# Mutating a nanobody against a Neisseria SRPBCC domain-containing protein

The target is an SRPBCC domain-containing protein from Neisseria: MQIITIELNIQAPAHTVWQCLTFPEHITGWNFAHESWHCPSAESDLRPGGRFSYRMEARDGSFGFDYSGVFDDIQAERSLHYHLDDGRTVAVKLLPQGGNATLLRESFQADAQHDADTQRNGWLAIAQNLARYAERQYAAGNRA

The starting nanobody, numbered sequentially along its chain: EVQLVESGGGLVQAGGSLRLSCVASGITLSVYLTAWYRQPPGNERDWVATIPIFMTFYADSVKGRFTVSRDNAKNTLYLQMNSLEPEDTATYYCWDQMNGIWGQGTLVTVSS

Structure prediction before any mutation:
Amino acid sequence: MQIITIELNIQAPAHTVWQCLTFPEHITGWNFAHESWHCPSAESDLRPGGRFSYRMEARDGSFGFDYSGVFDDIQAERSLHYHLDDGRTVAVKLLPQGGNATLLRESFQADAQHDADTQRNGWLAIAQNLARYAERQYAAGNRA
Amino acid sequence: EVQLVESGGGLVQAGGSLRLSCVASGITLSVYLTAWYRQPPGNERDWVATIPIFMTFYADSVKGRFTVSRDNAKNTLYLQMNSLEPEDTATYYCWDQMNGIWGQGTLVTVSS
Repeated sequence: MQIITIELNIQAPAHTVWQCLTFPEHITGWNFAHESWHCPSAESDLRPGGRFSYRMEARDGSFGFDYSGVFDDIQAERSLHYHLDDGRTVAVKLLPQGGNATLLRESFQADAQHDADTQRNGWLAIAQNLARYAERQYAAGNRA
Repeated sequence: EVQLVESGGGLVQAGGSLRLSCVASGITLSVYLTAWYRQPPGNERDWVATIPIFMTFYADSVKGRFTVSRDNAKNTLYLQMNSLEPEDTATYYCWDQMNGIWGQGTLVTVSS
């Protein structure tokens, strides 16, 4: 089973990125790859063995699904390991980069029935949306 | 000209295999939501399979027998159909949500 890793530099501290990554109220703001989709709801029991379920829907109502699984290991503001209901594993690491920047590293098991480059690009698009969201959250907090 | 063109349909004996292609021209196939549908003779169009960004979904009637895949370099979506049954007889269509377009369809006939 192939593992795909993406990395992205985020201009926000790890604390902010972690909150955006893990709080359901934030997850609904970024968990989609393109504006033609949205994430209308998210539920999360953020603990080892806890379940999560994030609803993903095309905005025109043509299709939707639940992105669901179980958390395996959680190190607050540093790493999140979980597996999807189909058994595929995902690892997310946050690496502080000095100043107010964080390197996001995501490693996931690829779906064997889907083109690897398409999967990488889709995961990267969602991660870029998280990065933009986290940067906006951080900027808003600093302007107060 | 913006269009989706399905090909690869034909007559096949039960238990056989076919590979359908859906080639997009004038646009890039969406990576966010593309799908295969089929319309049996005299019936409504039924969902077969959907390929969102990071997982695939199949109708229960085709799970384990049909596989979707994508070749971005060829701007093409594929449907591999194995262990075909007479109930799989239909016109097969591809659909691209971002561009709101359907292909013209390719007929698959499965004989007993």

All structures and binding effects here are computed by a model rather than measured.

## Trial 1: p.Phe54Ile and p.Thr56Asn

Were the binder to take on p.Phe54Ile and p.Thr56Asn, the predicted result would be weaker binding. In CDR2, Phe54 sits among the target's Met56, Phe65, Tyr67, Trp123 and Ile126, while Thr56 only grazes the target. The model cannot place the mutant reliably, so there are no new contacts to explain the drop. The starting design remains the baseline.

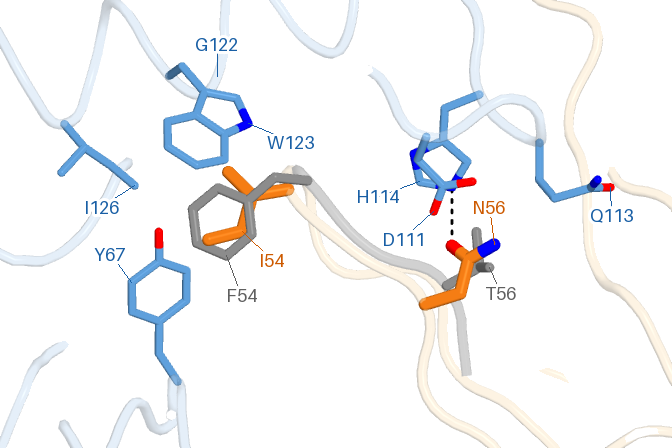
The p.Phe54Ile and p.Thr56Asn sites near target Tyr67, His114 and Trp123, with old side chains gray, new ones orange and target residues blue. Dashes in these pictures mark polar contacts in a single prediction; the text follows the consensus of the predictions, so the two can differ.

## Trial 2: p.Thr50Ala and p.Phe54Leu

The variant with p.Thr50Ala and p.Phe54Leu, set against the baseline, is predicted to be a stronger binder. Ala50 touches target Phe63, as threonine did. Leu54 gives up target Phe65 but keeps the other hydrophobic partners and the backbone hydrogen bond to Arg88. Binder Pro52 and Arg70 also gain contacts with target Trp37 and Thr118, respectively. Smaller side chains may let CDR2 settle better, though neither mutation can be credited alone. Both carry forward.

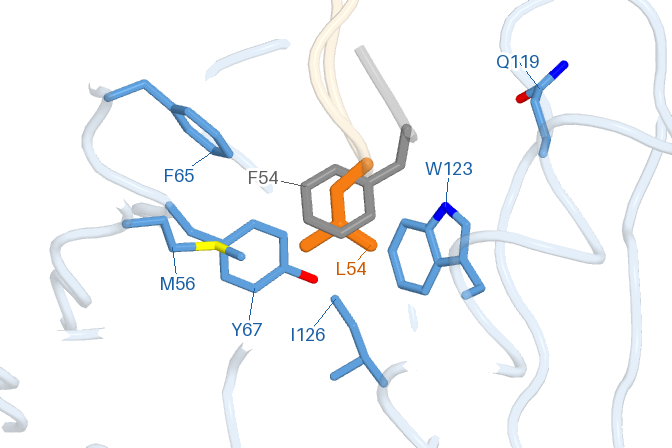
The p.Phe54Leu site with target Met56, Phe65, Tyr67, Trp123 and Ile126.

## Trial 3: p.Ile53Phe and p.Tyr58Val

A binder with p.Ile53Phe and p.Tyr58Val is a weaker predicted hit than the baseline. Ile53 lies against target Ala33 and the helix residues Gly122 and Ile126; phenylalanine leaves that helix for Trp37 and Phe65. Next door, binder Leu54 loses target Met56, Tyr67 and its bond to Arg88, suggesting that the ring displaces the loop. Val58 loses tyrosine's faint contact with target Gln113. Neither mutation is kept.

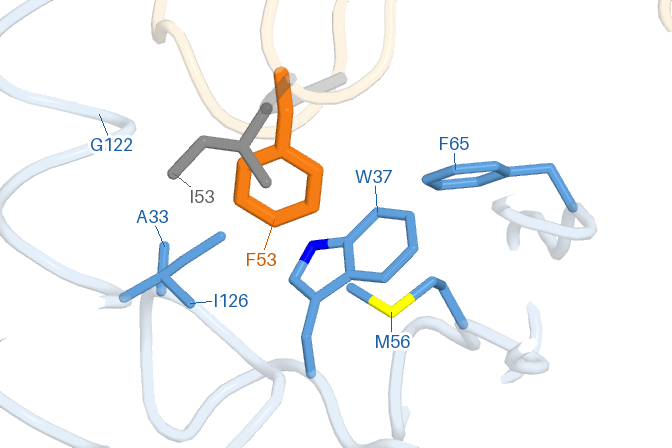
The p.Ile53Phe site with target Ala33, Trp37, Phe65, Gly122 and Ile126.

## Trial 4: p.Met55Arg and p.Phe57Asn

With p.Met55Arg and p.Phe57Asn, predicted affinity stays about where it was. Arg55 keeps target Phe65 and trades methionine's contacts with Tyr67 and Asp86 for a hydrogen bond to the Asp66 backbone. Asn57 touches target Phe63 and Phe65, as the ring did. New hydrogen bonds, including binder Gln97 to target Ser36, may offset the lost packing. The baseline is unchanged.

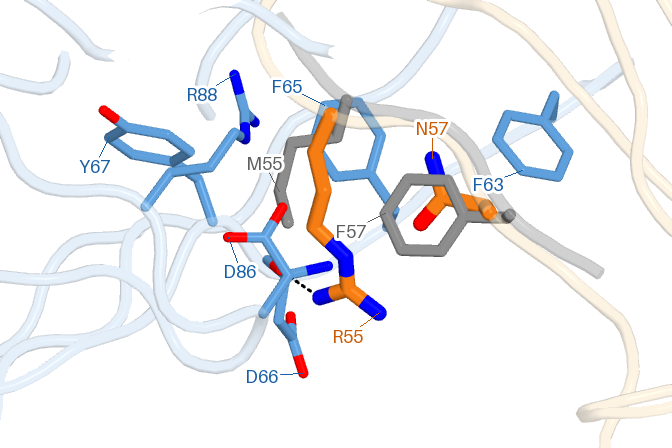
The p.Met55Arg and p.Phe57Asn sites with target Phe63, Phe65, Asp66 and Tyr67.

## Trial 5: p.Ile51Phe, p.Ile53Val and p.Leu54Met

Once p.Ile51Phe, p.Ile53Val and p.Leu54Met are introduced, the modelled interaction persists essentially unaltered. Phe51 still meets target His114, Val53 keeps isoleucine's partners, and Met54 loses only target Met56. All three remain hydrophobic, which probably explains the tolerance. None is carried forward.

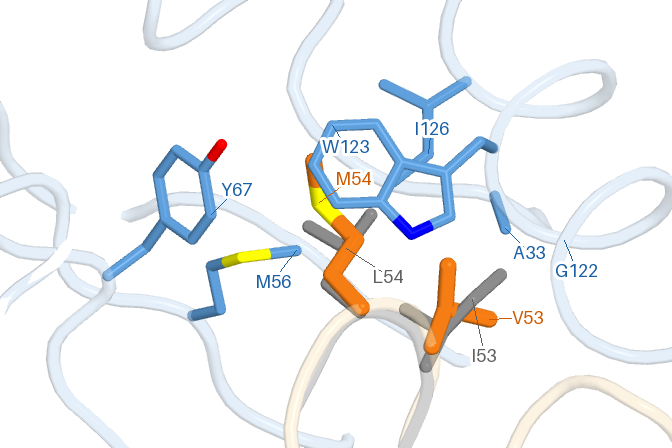
The p.Leu54Met and p.Ile53Val sites with target Ala33, Tyr67, Trp123 and Ile126.

## Trial 6: p.Phe57Ile

Owing to p.Phe57Ile, the complex is predicted to strengthen. As a lone mutation, it earns the credit. Isoleucine meets the same target rings, Phe63 and Phe65, while binder Pro52 and Arg70 actually lose contacts. A compact aliphatic group may fit these rings better, but the contacts do not explain the gain. Ile57 joins the baseline.

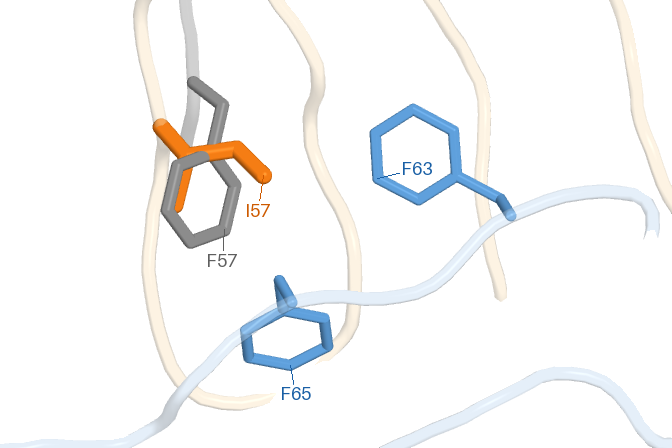
The p.Phe57Ile site with target Phe63 and Phe65.

## Trial 7: p.Leu33Val, p.Ala50Asp and p.Leu54Tyr

Were the binder to adopt p.Leu33Val, p.Ala50Asp and p.Leu54Tyr, the expected result would be a large loss of binding. No dependable bound structure emerges. In the baseline, Leu33 in CDR1 and Ala50 both touch target Phe63, and Leu54 occupies the hydrophobic pocket. Shortening the first, charging the second or enlarging the third could each be costly. All three are dropped.

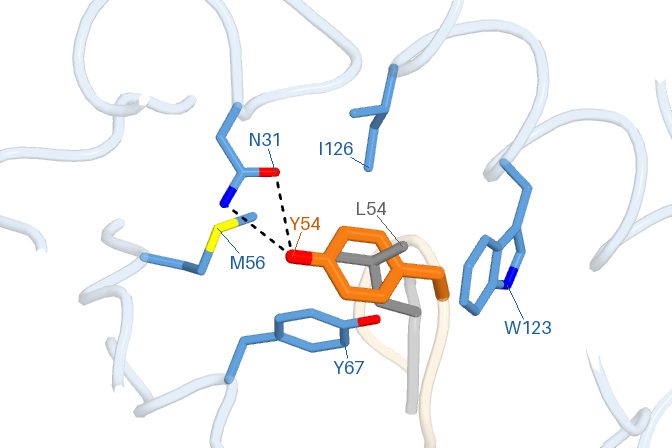
The p.Leu54Tyr site with target Met56, Tyr67, Trp123 and Ile126.

## Trial 8: p.Ile53Gln and p.Met55Asn

Set against the baseline, the variant with p.Ile53Gln and p.Met55Asn is a weaker predicted binder. Gln53 leaves the target helix for Phe32 and Trp37 and hydrogen-bonds to the Ala33 backbone. Asn55 retains target Phe65 and Tyr67. As in trial 3, binder Leu54 loses target Met56, Tyr67 and Arg88, so position 53 may help seat its neighbor. The baseline stays.

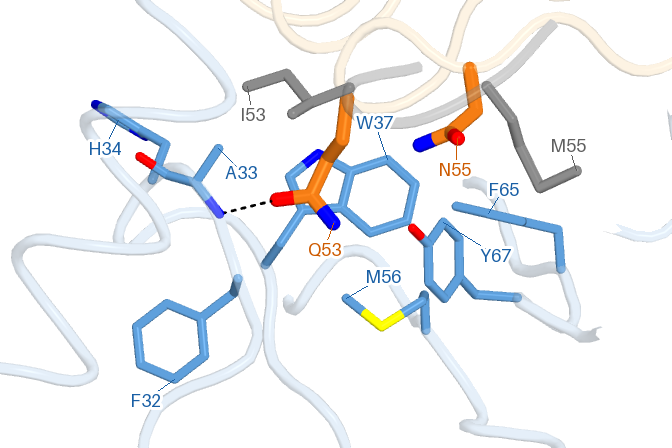
The p.Ile53Gln and p.Met55Asn sites with target Phe32, Ala33, Trp37, Phe65 and Tyr67.

## Trial 9: p.Tyr32Asn and p.Ile53Thr

A binder carrying p.Tyr32Asn and p.Ile53Thr comes out as a weaker hit in the prediction. Tyr32 in CDR1 covers target Ala33 and His34, whereas asparagine reaches only His34. Thr53 keeps isoleucine's partners but brings a hydroxyl to a nonpolar spot. Reduced hydrophobic burial at either site is a plausible cause. Both are discarded.

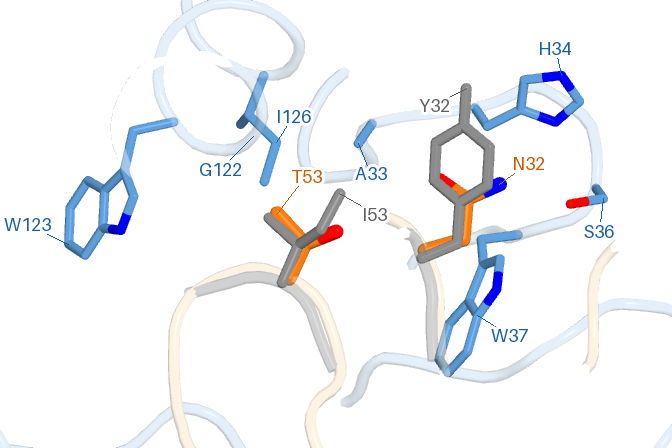
The p.Ile53Thr and p.Tyr32Asn sites with target Ala33, His34, Gly122 and Ile126.

## Trial 10: p.Tyr32Trp and p.Leu33Trp

With p.Tyr32Trp and p.Leu33Trp, computed affinity falls. Trp32 exchanges target His34 for Asn121, and Trp33 keeps target Trp37 but exchanges Phe63 for His34. The two large rings appear to shift CDR1's contacts rather than extend them, and new hydrogen bonds elsewhere do not compensate. The baseline holds.

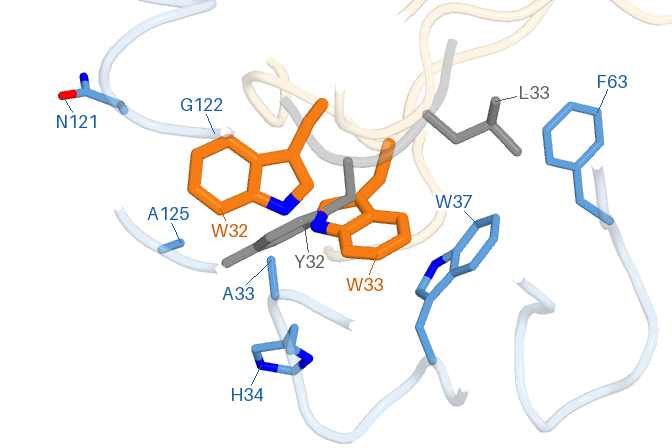
The p.Tyr32Trp and p.Leu33Trp sites with target Ala33, His34, Trp37, Phe63 and Asn121.

## Trial 11: p.Pro52Ser, p.Gln97Leu and p.Gly100Lys

Once p.Pro52Ser, p.Gln97Leu and p.Gly100Lys are in place, the predicted interaction strengthens greatly. In CDR3, Gln97 only skimmed the target, whereas leucine rests against its Trp37 and Ala58, a good nonpolar match. Lys100 brings a positive charge just within reach of target Asp60, where glycine made no lasting contact.

Ser52 keeps proline's contact with target Phe65. Binder Thr56 gains a backbone hydrogen bond to target Asp111 and contact with Gln113, while binder positions 32, 53 and 54 each shed a partner. The individual contributions cannot be separated, and all three mutations enter the baseline.

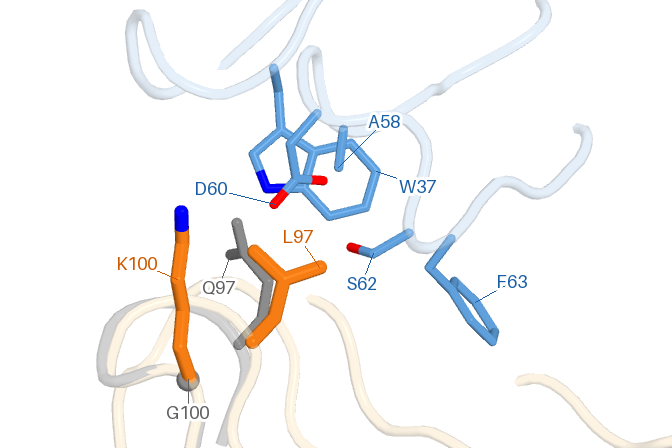
The p.Gln97Leu and p.Gly100Lys sites with target Trp37, Ala58 and Asp60.

## Trial 12: p.Tyr32Leu, p.Ile53Lys and p.Ile57Met

Owing to p.Tyr32Leu, p.Ile53Lys and p.Ile57Met, the modelled complex weakens sharply. The original residues touch target His34, Gly122 and Phe65, respectively, but the mutant's placement is too uncertain to read. A lysine charge pressed against the target helix is one suspect, although the other mutations may contribute. None is retained.

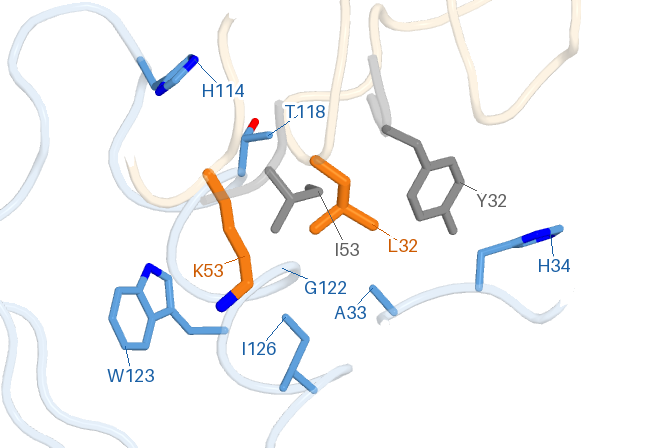
The p.Ile53Lys and p.Tyr32Leu sites with target Ala33, His34, Gly122 and Trp123.

## Trial 13: p.Ile57Val and p.Leu97Tyr

Were the binder to acquire p.Ile57Val and p.Leu97Tyr, predicted binding would be far weaker. Yet Val57 keeps target Phe65 and adds Phe63, while Tyr97 keeps target Trp37 and Ala58 and adds a hydrogen bond to the Ser36 backbone. Tyrosine may be too bulky here, but the contacts do not account for the drop. Ile57 and Leu97 stay.

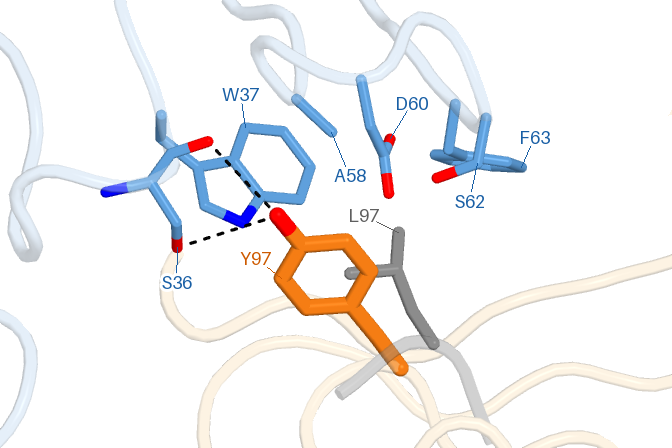
The p.Leu97Tyr site with target Ser36, Trp37 and Ala58.

## Trial 14: p.Leu54Val

The p.Leu54Val variant is predicted to bind about as well as the baseline. Valine trades target Ile126 for Phe65, keeping Tyr67, Trp123 and the backbone bond to Arg88. The pocket seems to accept a smaller, beta-branched side chain, so branching alone is unlikely to explain trial 1. Leu54 is retained.

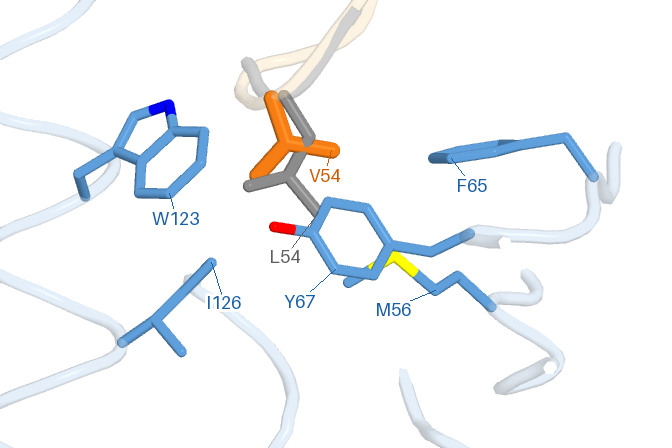
The p.Leu54Val site with target Phe65, Tyr67, Trp123 and Ile126.

## Trial 15: p.Tyr32Val and p.Leu33Asp

A binder with p.Tyr32Val and p.Leu33Asp is a much weaker predicted hit than the baseline. Val32 loses target His34 and only brushes His114 and Thr118. Asp33 hydrogen-bonds to target Trp37 but loses Phe63, and one bond probably cannot pay for desolvating a carboxylate on this aromatic surface. Binder framework residues Ser69 and Arg70 also lose their hold on target Gln113. Neither mutation is kept.

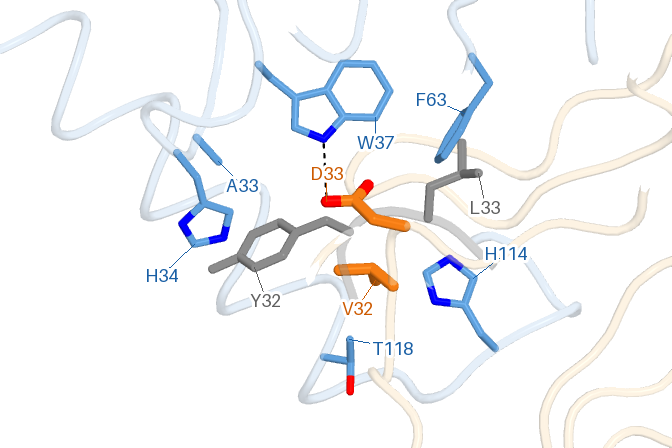
The p.Leu33Asp and p.Tyr32Val sites with target His34, Trp37 and Phe63.

## Trial 16: p.Ser52Asn and p.Met98Leu

With p.Ser52Asn and p.Met98Leu, predicted affinity rises. Asn52 keeps target Phe65 and adds a backbone hydrogen bond to His114. Binder Ile51 gains target Gln113, and Ile53 gains Ala33 and Thr118, although Met55 loses Tyr67. Leu98 touches target His34 more lightly than methionine did. Better seating of CDR2 is a plausible explanation, but neither mutation is tested alone. Both are kept.

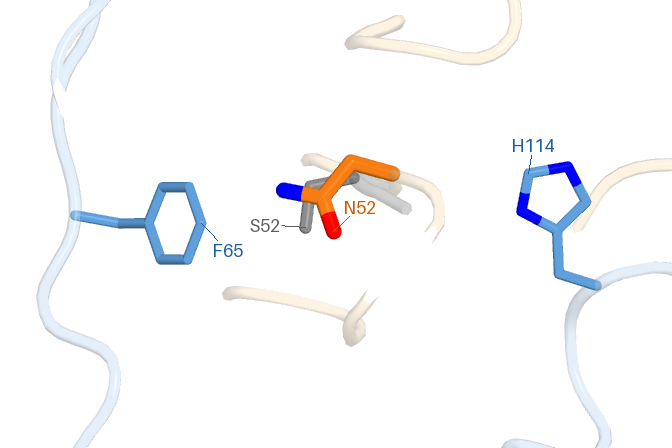
The p.Ser52Asn site with target Phe65 and His114.

## The resulting design

The trial 16 variant is the best overall, with a confidently modelled interface and far stronger predicted binding than the start. It carries p.Thr50Ala, p.Pro52Asn, p.Phe54Leu, p.Phe57Ile, p.Gln97Leu, p.Met98Leu and p.Gly100Lys.

Its sequence: EVQLVESGGGLVQAGGSLRLSCVASGITLSVYLTAWYRQPPGNERDWVAAINILMTIYADSVKGRFTVSRDNAKNTLYLQMNSLEPEDTATYYCWDLLNKIWGQGTLVTVSS

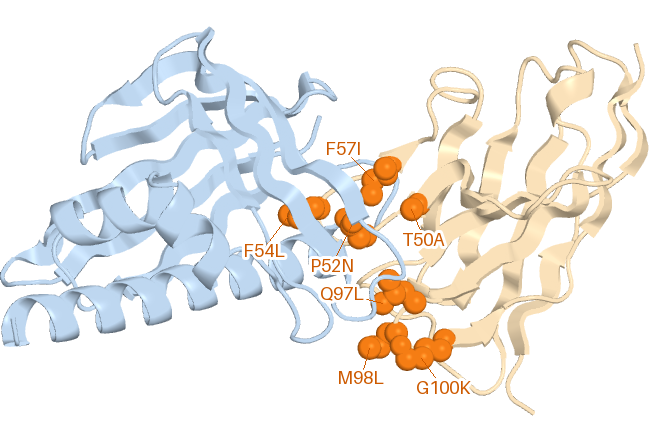
The whole final complex, with the target pale blue, the binder pale orange and side chains that differ from the start as orange spheres.

## What this target wants

The predictions favor an interface centered on moderately sized hydrophobic side chains in CDR2. Binder Leu54 fills the pocket formed by target Phe65, Tyr67, Trp123 and Ile126, with valine and methionine also tolerated. Position 53 suits isoleucine or valine against the target helix, and position 57 prefers isoleucine to phenylalanine beside target Phe65. Binder Leu33, Ala50 and Leu97 cover the neighboring patch of target Trp37, Ala58 and Phe63, while Tyr32 meets target His34.

Polar contacts complete the favored design. The backbones of binder positions 52, 54, 56 and 70 hydrogen-bond to target His114, Arg88, Asp111 and Gln113, respectively. Framework Asn72 bonds to target Asp115 and Thr118, and Lys100 forms a salt bridge with target Asp60.

The predictions disfavor replacing binder Tyr32, placing aspartate at 33 or 50, putting polar or charged residues at 53, and adding large rings at 33, 53 or 97. Each warning comes from combined mutations, so the blame at any one position remains uncertain.